The target was an HPr family phosphocarrier protein from Lachnospiraceae.

Target sequence: MKTKTIVFQEANDLYEFNRQAERCKTDVRVKTQSGTFDFDAKTLLGLFFALNLPSIDVYYEESETEFDEYLSSLEENPDTENA

Starting antibody Fv, each chain numbered sequentially: VH: EVQLVESGGGLVQPGGSLRLSCAASGYTFTGYFIHWVRQAPGKGLEWIGGIDPKYGETIFSPKFKGRFTISADTSKNTAYLQMNSLRAEDTAVYYCARADLLTTAFYWGQGTLVTVSS VL: DIQMTQSPSSLSASVGDRVTITCRASSSVRNNNLHWYQQKPGKAPKLLIYSASNLQSGVPSRFSGSRSGTDFTLTISSLQPEDFATYYCQQLGYDEPTVTFGQGTKVEIK

Backbone model:
Amino acid sequence: MKTKTIVFQEANDLYEFNRQAERCKTDVRVKTQSGTFDFDAKTLLGLFFALNLPSIDVYYEESETEFDEYLSSLEENPDTENA
Amino acid sequence: EVQLVESGGGLVQPGGSLRLSCAASGYTFTGYFIHWVRQAPGKGLEWIGGIDPKYGETIFSPKFKGRFTISADTSKNTAYLQMNSLRAEDTAVYYCARADLLTTAFYWGQGTLVTVSS
Amino acid sequence: DIQMTQSPSSLSASVGDRVTITCRASSSVRNNNLHWYQQKPGKAPKLLIYSASNLQSGVPSRFSGSRSGTDFTLTISSLQPEDFATYYCQQLGYDEPTVTFGQGTKVEIK
């Protein structure tokens, strides 16, 4: 089980994140850092809130190598296009 | 046209239970979220929670978690608010509202009045 | 969590006046996901402005929205008798996944 912390900058990021999560064969969970919220990254309701959150923690299995690479690419360019 | 029609409101005694319905029409029900919001007489708007009808996933304001549940029946294009252990302060007009991911803005039903009184 | 402080709580104005209503977010937010609603007595809220500045279809052009920092403003450029209503802003929570409304502004026509 791996965890990465990410921040969404715009709504298009949410759609791409959801699309990438849907390609996973295993569960992908999104949690707030407070731990008060936990939802399925493959659904959109939890992601409805994510644009306004300061950050979210993504939990996924290490076997999801393509998803891991996708998330790593977000970490390399955090906030690069933030106005 | 897009319509959200709430029903099931009425008079209920403290400690009682009530299930509200939100019947949706004029759009693809599973393509949008449904939220519940209430408004006590003369007061502001208070968000209760929401549901993704496609997957049944719900989220609640911390204030309502435990006493209220939200569900949906995609065969009837209807969302539900189940309210338990009702108190006088739960007296309000209850609205359902449709929202999508892009705008997050609400499209509201007409509301249904719940009165909790002895 | 984000608190939306809406001001003023009420106001009275004459037909033709320019009216402004402000919602201030309690902390800095990165986006424009703030929406404005009009609610007339006995009626459901109606969307006026979405995403801070976008006019909803069918809403008169005298309504507009803008943002400066943490301050979001609804403006009615020339108040009409049918604009008697209470106005609410709405934003998502910042620290928790919640929906937050401003306290409301009651607009009365003199």
């Amino acid at each position: 089980m791996k965890t990465k912390t990410i921040v969404f900058q715009e709504a298009n990021d949410l759609y791409e994140f959801n699309r990438q999560a849907e390609r996973c064969k295993t569960d992908v969970r999104v949690k707030t850092q407070s731990g008060t919220f936990d939802f399925d990254a493959k659904t959109l309701l939890g992601l409805f809130f994510a644009l306004n959150l300061p950050s979210i923690d993504v939990y996924y299995e290490e076997s999801e190598t393509e998803f891991d690479e996708y998330l790593s690419s977000l970490e390399e360019n955090p906030d690069t296009e933030n106005a | 046209e897009v319509q959200l029609v709430e029903s099931g409101g009425g008079l209920v005694q403290p400690g009682g239970s009530l299930r509200l319905s939100c019947a949706a029409s004029g759009y693809t029900f599973t393509g949008y979220f449904i939220h519940w919001v209430r408004q006590a007489p003369g007061k502001g708007l208070e968000w209760i929670g929401g549901i993704d009808p496609k997957y049944g996933e719900t989220i609640f304001s911390p204030k309502f978690k435990g006493r209220f549940t939200i569900s949906a029946d995609t065969s009837k294009n209807t969302a539900y608010l189940q309210m338990n252990s009702l108190r006088a302060e739960d007296t309000a007009v209850y609205y359902c509202a449709r929202a999508d991911l892009l705008t997050t803005a609400f499209y509201w039903g007409q509301g249904t009045l719940v009165t909790v009184s002895s | 969590d984000i608190q939306m402080t809406q001001s003023p709580s009420s106001l009275s104005a004459s037909v033709g006046d320019r009216v402004t209503i402000t919602c201030r977010a309690s902390s800095s937010v990165r986006n424009n996901n703030l929406h404005w609603y009009q609610q007339k007595p006995g009626k459901a809220p109606k969307l006026l402005i979405y995403s801070a500045s976008n006019l909803q279809s069918g809403v008169p052009s005298r309504f507009s929205g803008s943002r400066s920092g943490t301050d979001f403003t609804l403006t009615i450029s020339s108040l009409q008798p049918e604009d008697f209503a209470t106005y609410y802003c709405q934003q998502l929570g910042y620290d928790e996944p919640t929906v937050t409304f401003g306290q409301g502004t009651k607009v009365e026509i003199k």

All structures and binding changes described here were computed predictions, not measurements.

The first step made L:P97L and L:V99R in CDR-L3 (L: and H: mark the antibody's light and heavy chains, while target residues have no prefix), and was predicted to weaken binding. L:Pro97 had rested against the target's Phe37 and Phe49, with L:Val99 just reaching Phe49. The variant could not be placed reliably, but a charged arginine may have been a poor neighbour for these aromatic rings.

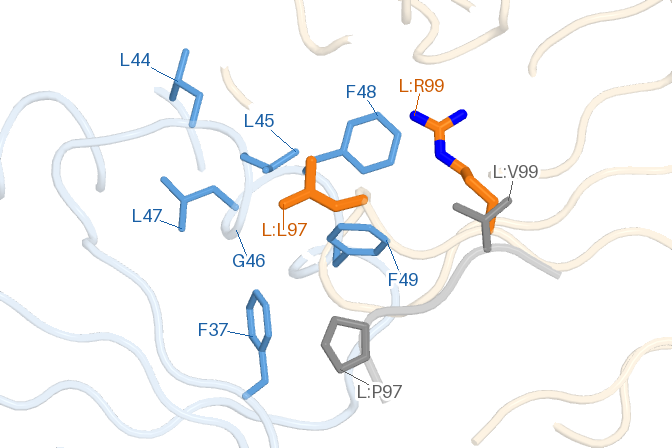
L:P97L and L:V99R laid onto the starting pose near Phe37 and Phe49, with old side chains gray, new ones orange and target residues blue. Here and below, any dashes link polar atoms that lie close in one sampled model; the description keeps to bonds found in a majority of the models.

Step 2 paired H:I59V in CDR-H2 with H:L101Y in CDR-H3 and scored below the starting design. H:Ile59 had packed against Leu45 and Phe49, and H:Leu101 against Leu14, Tyr15 and Phe48. No dependable pose emerged. Shortening one hydrophobic side chain or making the other bulkier and more polar could each have spoiled the fit.

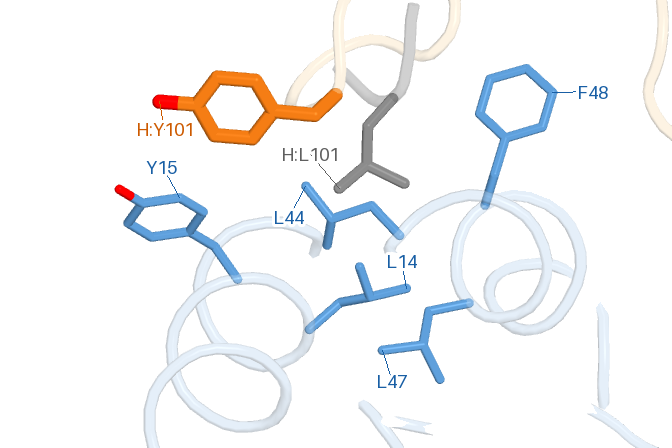
H:L101Y beside Leu14, Tyr15 and Phe48.

With H:I59Y and L:L92R in step 3, the modelled interaction got weaker. L:Leu92, in CDR-L3, had contacted Phe48, Phe49 and Asn52, and its backbone had hydrogen-bonded to Asn52. The new arrangement was uncertain, though both mutations brought larger, more polar groups to positions facing Phe49.

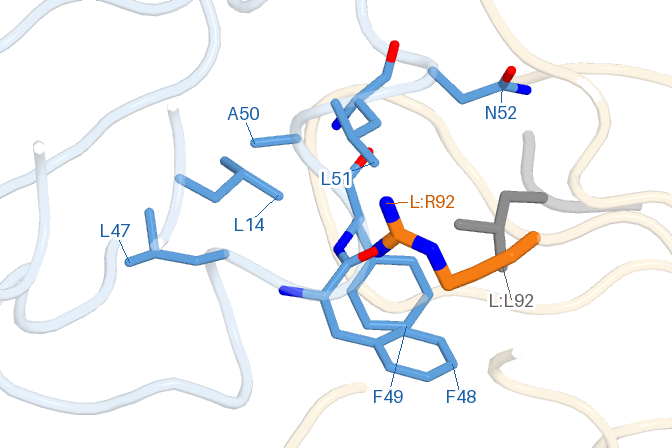
L:L92R laid onto the starting pose near Phe48, Phe49 and Asn52.

Step 4, L:Y94F with L:V99I in CDR-L3, left predicted binding about unchanged. L:Phe94 lay against Pro54 as the tyrosine had, so that contact did not need the hydroxyl. L:Ile99 reached Phe49 more fully than valine, but L:Arg30 lost its hydrogen bond to the Phe8 backbone, perhaps offsetting the gain. The starting design remained the current lead.

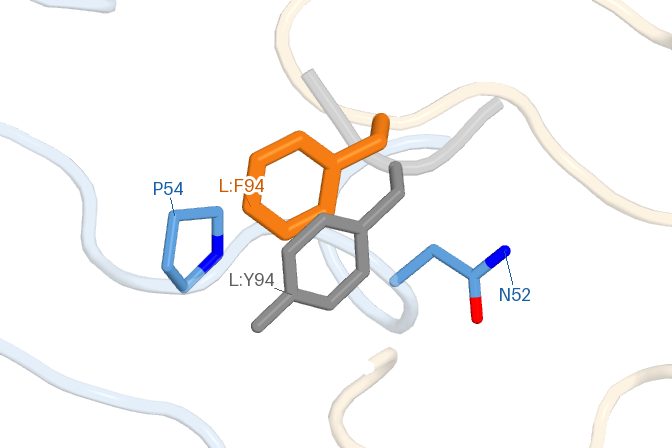
L:Y94F with Asn52 and Pro54.

Step 5 introduced L:D95W and L:P97F, and the variant was predicted to bind more weakly. L:Asp95 had made no steady contact, whereas L:Pro97 had sat against Phe37 and Phe49. The pose was unresolved; added bulk or the loss of proline's backbone constraint may have distorted CDR-L3.

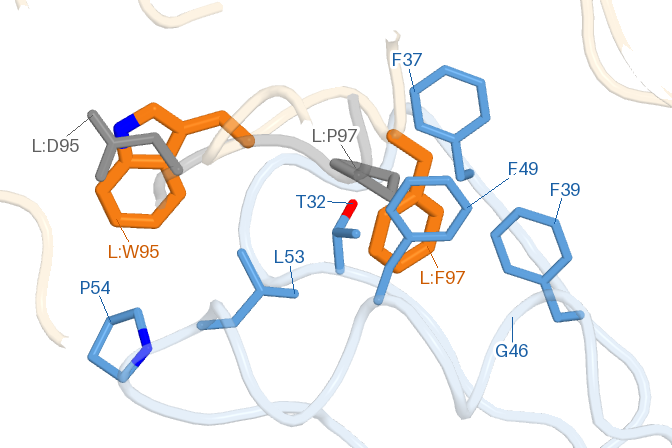
L:D95W and L:P97F near Phe37, Phe39 and Phe49.

Step 6 combined H:F33L in CDR-H1 with L:V99I and was predicted to strengthen binding. H:Leu33 kept the phenylalanine's contacts with Leu44, Leu45 and Phe48, while L:Ile99 engaged both Phe48 and Phe49. Hydrogen bonds appeared from H:Asp52 to the Leu44 backbone and from L:Asn33 to Asn52, although L:Tyr94 left Pro54. The branched aliphatic side chains may have let the target helix seat better, but neither mutation was tried alone. Both were carried forward in the current lead.

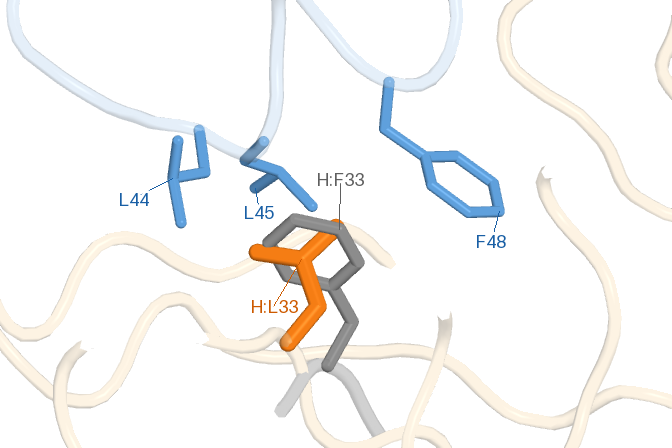
H:F33L with Leu44, Leu45 and Phe48.

In step 7, L:D95S and L:P97N scored below the current lead. L:Ser95, like the aspartate, only brushed the target. L:Asn97 retained proline's contacts with Phe37 and Phe39 but lost Phe49, and the bond from L:Asn33 to Asn52 disappeared. A polar amide probably matched this aromatic cluster less well than proline's nonpolar ring.

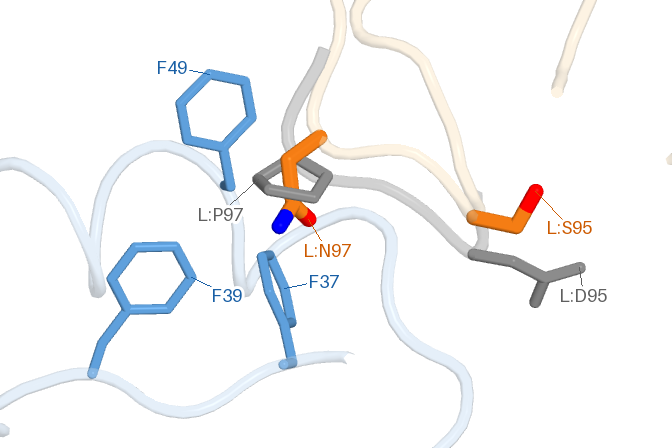
L:D95S and L:P97N near Phe37, Phe39 and Phe49.

Step 8 made H:F106G in CDR-H3 and L:T98S in CDR-L3, and the modelled interaction got stronger. Glycine gave up a marginal contact with Phe48, while serine grazed Phe49 as threonine had. Elsewhere, H:His35 gained Phe49 and L:Leu92 gained Leu51, although H:Ala99 left Phe48 and L:Asn33 lost its bond to Asn52. Contacts at the mutated sites did not explain the result, which may have come from neighbouring residues settling differently. This variant became the current lead.

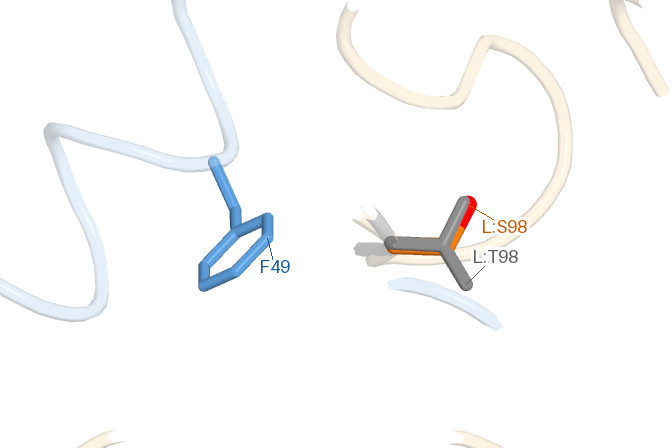
L:T98S beside Phe49.

L:D95E and L:S98P, in step 9, were predicted to weaken binding sharply. In the current lead, the L:Asp95 backbone hydrogen-bonded to Thr36 and L:Ser98 lay at the edge of Phe49. The variant had no reliable pose. Proline restricts the backbone, and a second one directly after L:Pro97 could have reshaped the loop.

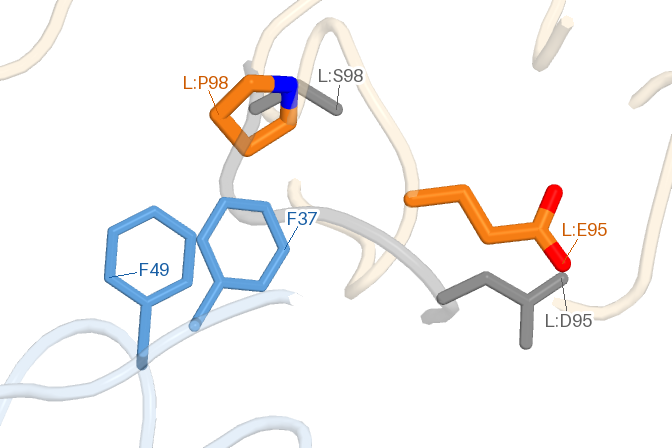
L:D95E and L:S98P with Phe37 and Phe49.

Step 10, H:T58L in CDR-H2 with L:Q91L in CDR-L3, scored far below the current lead. H:Thr58 had only skimmed Leu45, but L:Gln91 had hydrogen-bonded to Asn52. A leucine side chain cannot make such a bond, which offered one possible reason, though the new contacts could not be established.

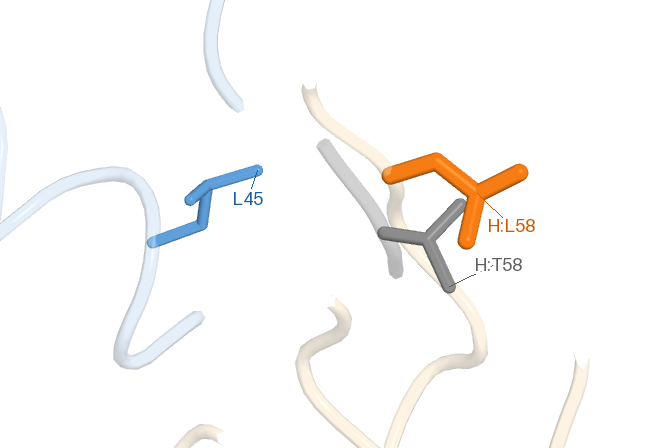
H:T58L beside Leu45.

After H:L33S and L:L92P in step 11, the design was predicted to bind more weakly. H:Ser33 kept Leu45 but lost Leu44 and Phe48. L:Pro92 kept Phe48 and Asn52 but lost Phe49, Leu51 and the backbone hydrogen bond to Asn52, consistent with proline lacking an amide hydrogen. H:His35 and the framework residue H:Trp47 also came away from the target's phenylalanines. New packing by H:Asp52 and H:Ile59 apparently did not compensate.

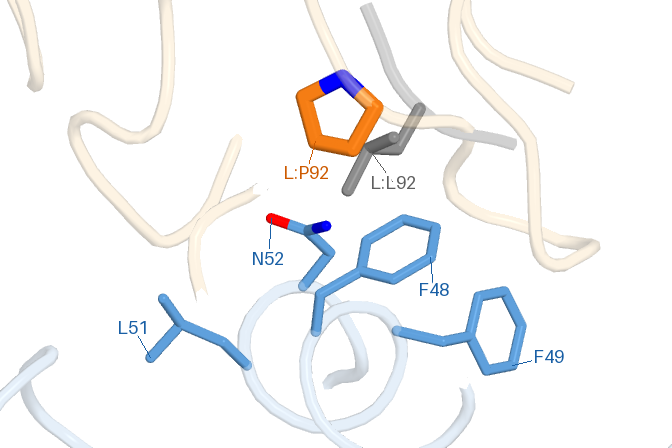
L:L92P with Phe48, Phe49, Leu51 and Asn52.

Step 12 brought in H:D100Y in CDR-H3 and L:E96Y in CDR-L3, and the modelled interaction became much weaker. Both acidic residues had been peripheral, H:Asp100 near Tyr15 and Phe48, and L:Glu96 near Thr36 and Phe37. These faint contacts did not explain so large a drop, and there was no trustworthy pose to inspect.

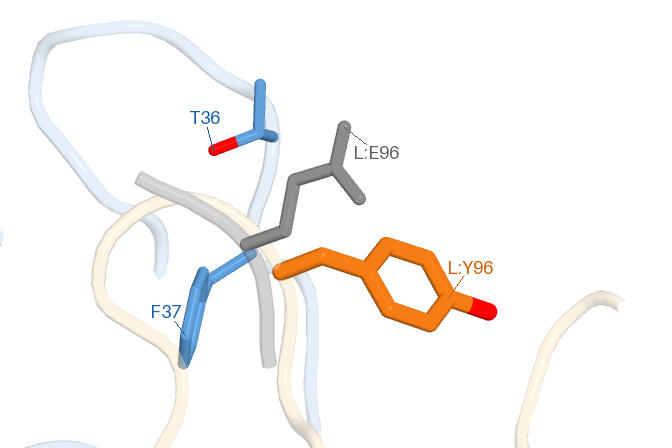
L:E96Y near Thr36 and Phe37.

Step 13 joined H:D52G in CDR-H2 with L:Y94L, giving a variant predicted to bind more tightly. Glycine surrendered the aspartate's Thr43 contact and its bond to the Leu44 backbone, and only grazed Leu45. L:Leu94 stayed on Asn52 and exchanged Pro54 for Leu53. H:Glu57 moved its hydrogen bond from Thr43 to the Leu45 backbone, H:Leu101 gained Leu51, and L:Asn31 lost its bond to Asn52. Smaller side chains may have allowed a closer fit around the helix. Both mutations passed into the current lead.

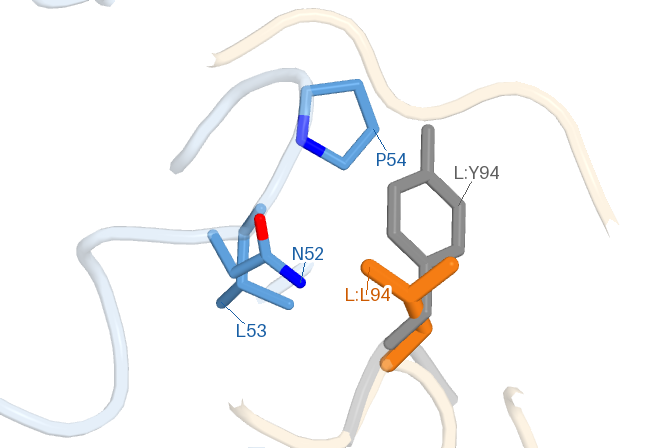
L:Y94L with Asn52, Leu53 and Pro54.

The CDR-H2 mutations of step 14, H:Y55G and H:E57D, were predicted to weaken binding. Glycine removed the tyrosine's hydrogen bond to Glu22 and its packing against Thr43. H:Asp57 still touched Thr43 and Leu45 but no longer bonded to the Leu45 backbone, plausibly because aspartate is one methylene shorter than glutamate.

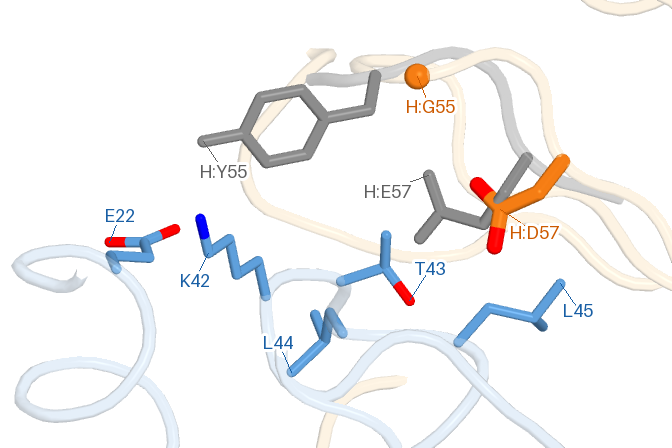
H:Y55G and H:E57D near Glu22, Thr43 and Leu45.

In step 15, H:L101Y with L:S98I scored far below the current lead. H:Leu101 had nestled among Leu14, Tyr15, Leu44, Phe48 and Leu51, its backbone bonded to Tyr15, while L:Ser98 had scarcely met Phe49. As in step 2, a variant carrying H:Tyr101 could not be positioned with confidence. That suggested a pocket ill suited to tyrosine, though a second mutation was present each time.

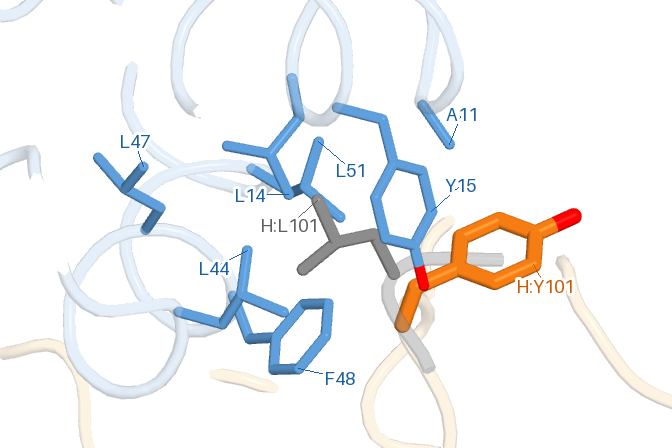
H:L101Y among Leu14, Tyr15, Leu44, Phe48 and Leu51.

Step 16 made H:G52Y and L:I99E, and predicted binding weakened greatly. H:Gly52 had sat just beside Leu45, and L:Ile99 against Phe48 and Phe49. The binding geometry was left unclear, but tyrosine could have crowded the helix, and burying glutamate against aromatic rings would be costly.

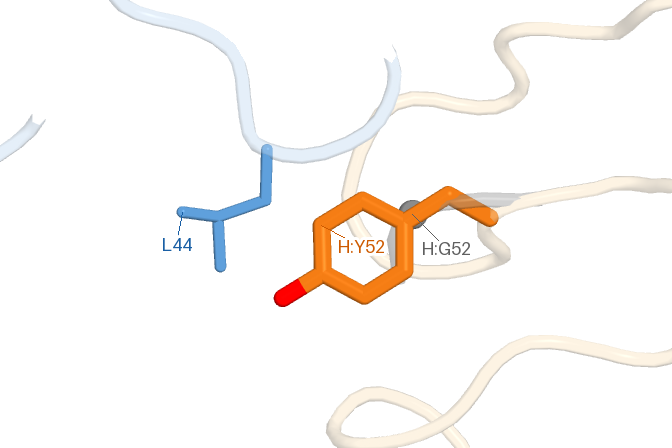
H:G52Y beside Leu44.

With H:H35W in CDR-H1 and H:L101F, step 17 was predicted to bind far more weakly. Histidine had packed against Phe48 and Phe49, whereas H:Trp35 hardly reached Phe48. H:Phe101 kept Tyr15, Leu44 and Phe48 but lost Leu14, Leu51 and the backbone bond to Tyr15. H:Trp47 and H:Ile59 also lost Phe49, and the latter Phe39. Despite new light-chain contacts with Asn52, the larger rings seemed to have pushed the heavy chain out of its close fit.

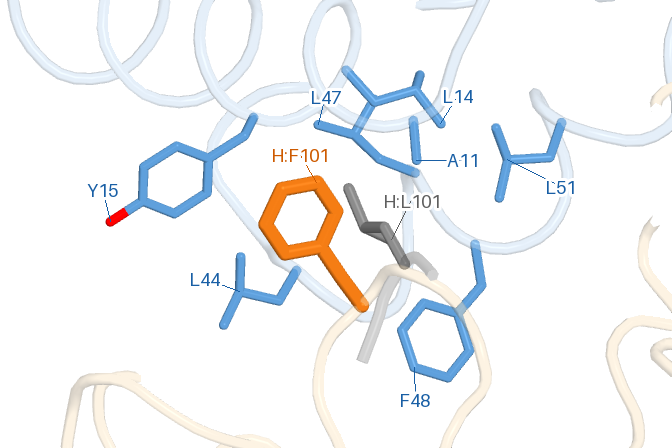
H:L101F among Leu14, Tyr15, Leu44, Phe48 and Leu51.

Step 18 paired L:R30K in CDR-L1 with L:L94F, and the modelled interaction got weaker. Arginine had lain against Pro54, but lysine found no lasting contact despite its matching charge. L:Phe94 lost leucine's packing with Asn52 and Leu53 and merely brushed Phe37. Either loss could have loosened this edge of the interface.

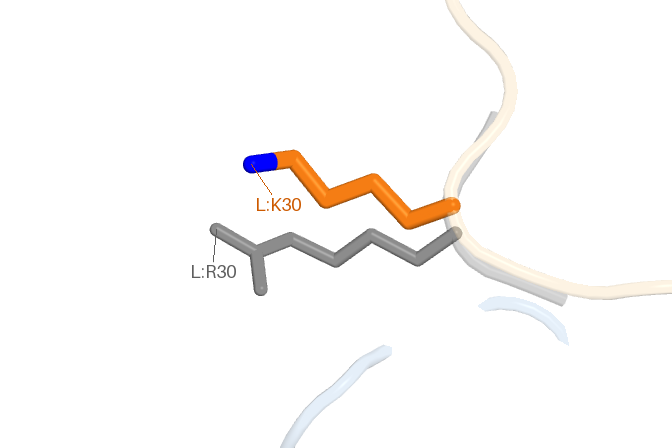
L:R30K with the earlier binder laid onto the new pose and no target residue close enough to be drawn.

The best design was the one from step 13, carrying H:F33L, H:D52G, H:F106G, L:Y94L, L:T98S and L:V99I. It scored far above the starting design, and its interface was predicted with confidence.

Final sequence: VH: EVQLVESGGGLVQPGGSLRLSCAASGYTFTGYLIHWVRQAPGKGLEWIGGIGPKYGETIFSPKFKGRFTISADTSKNTAYLQMNSLRAEDTAVYYCARADLLTTAGYWGQGTLVTVSS VL: DIQMTQSPSSLSASVGDRVTITCRASSSVRNNNLHWYQQKPGKAPKLLIYSASNLQSGVPSRFSGSRSGTDFTLTISSLQPEDFATYYCQQLGLDEPSITFGQGTKVEIK

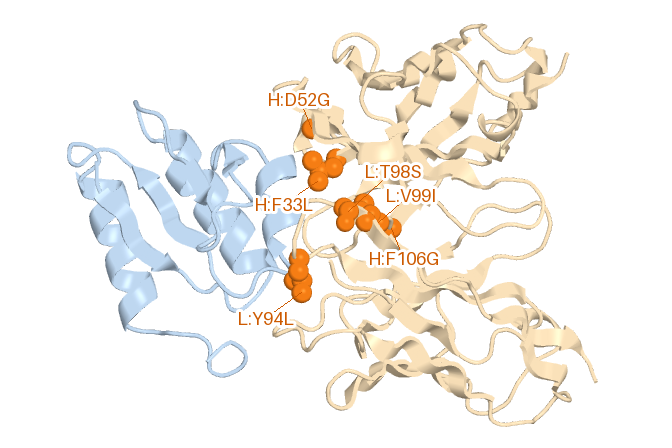
The whole final complex, with the target pale blue, the binder pale orange and side chains that differ from the start as orange spheres.

Overall, the predictions favored a close hydrophobic fit around the target's helical Leu44, Leu45, Phe48, Phe49 and Leu51. Medium-sized aliphatic side chains supplied most of it: H:Leu33, H:Ile59, L:Leu92, L:Ile99 and H:Leu101, which also reached Leu14 and Tyr15. H:His35, H:Trp47 and H:Thr104 helped enclose Phe48 and Phe49, while L:Pro97 covered Phe37, Phe39 and Phe49, and L:Leu94 met Asn52 and Leu53. Glycines at H:52 and H:106 and serine at L:98 accompanied predicted gains, although every mutation came paired, so individual contributions remained inferences.

Polar groups were favored at the rim, where they had partners. H:Lys54 formed a salt bridge and H:Tyr55 a hydrogen bond with Glu22, H:Glu57 was long enough to reach the Leu45 backbone, and L:Asn31 and L:Asn33 bonded to the Leu51 backbone. The predictions disfavored variants that put charge at L:92 or L:99, larger aromatic rings at H:35, H:52, H:59 or H:101, serine at H:33, or proline at L:92 or L:98. They also went against those that replaced L:Pro97 or removed the hydrogen-bonding side chains of H:Tyr55 and L:Gln91.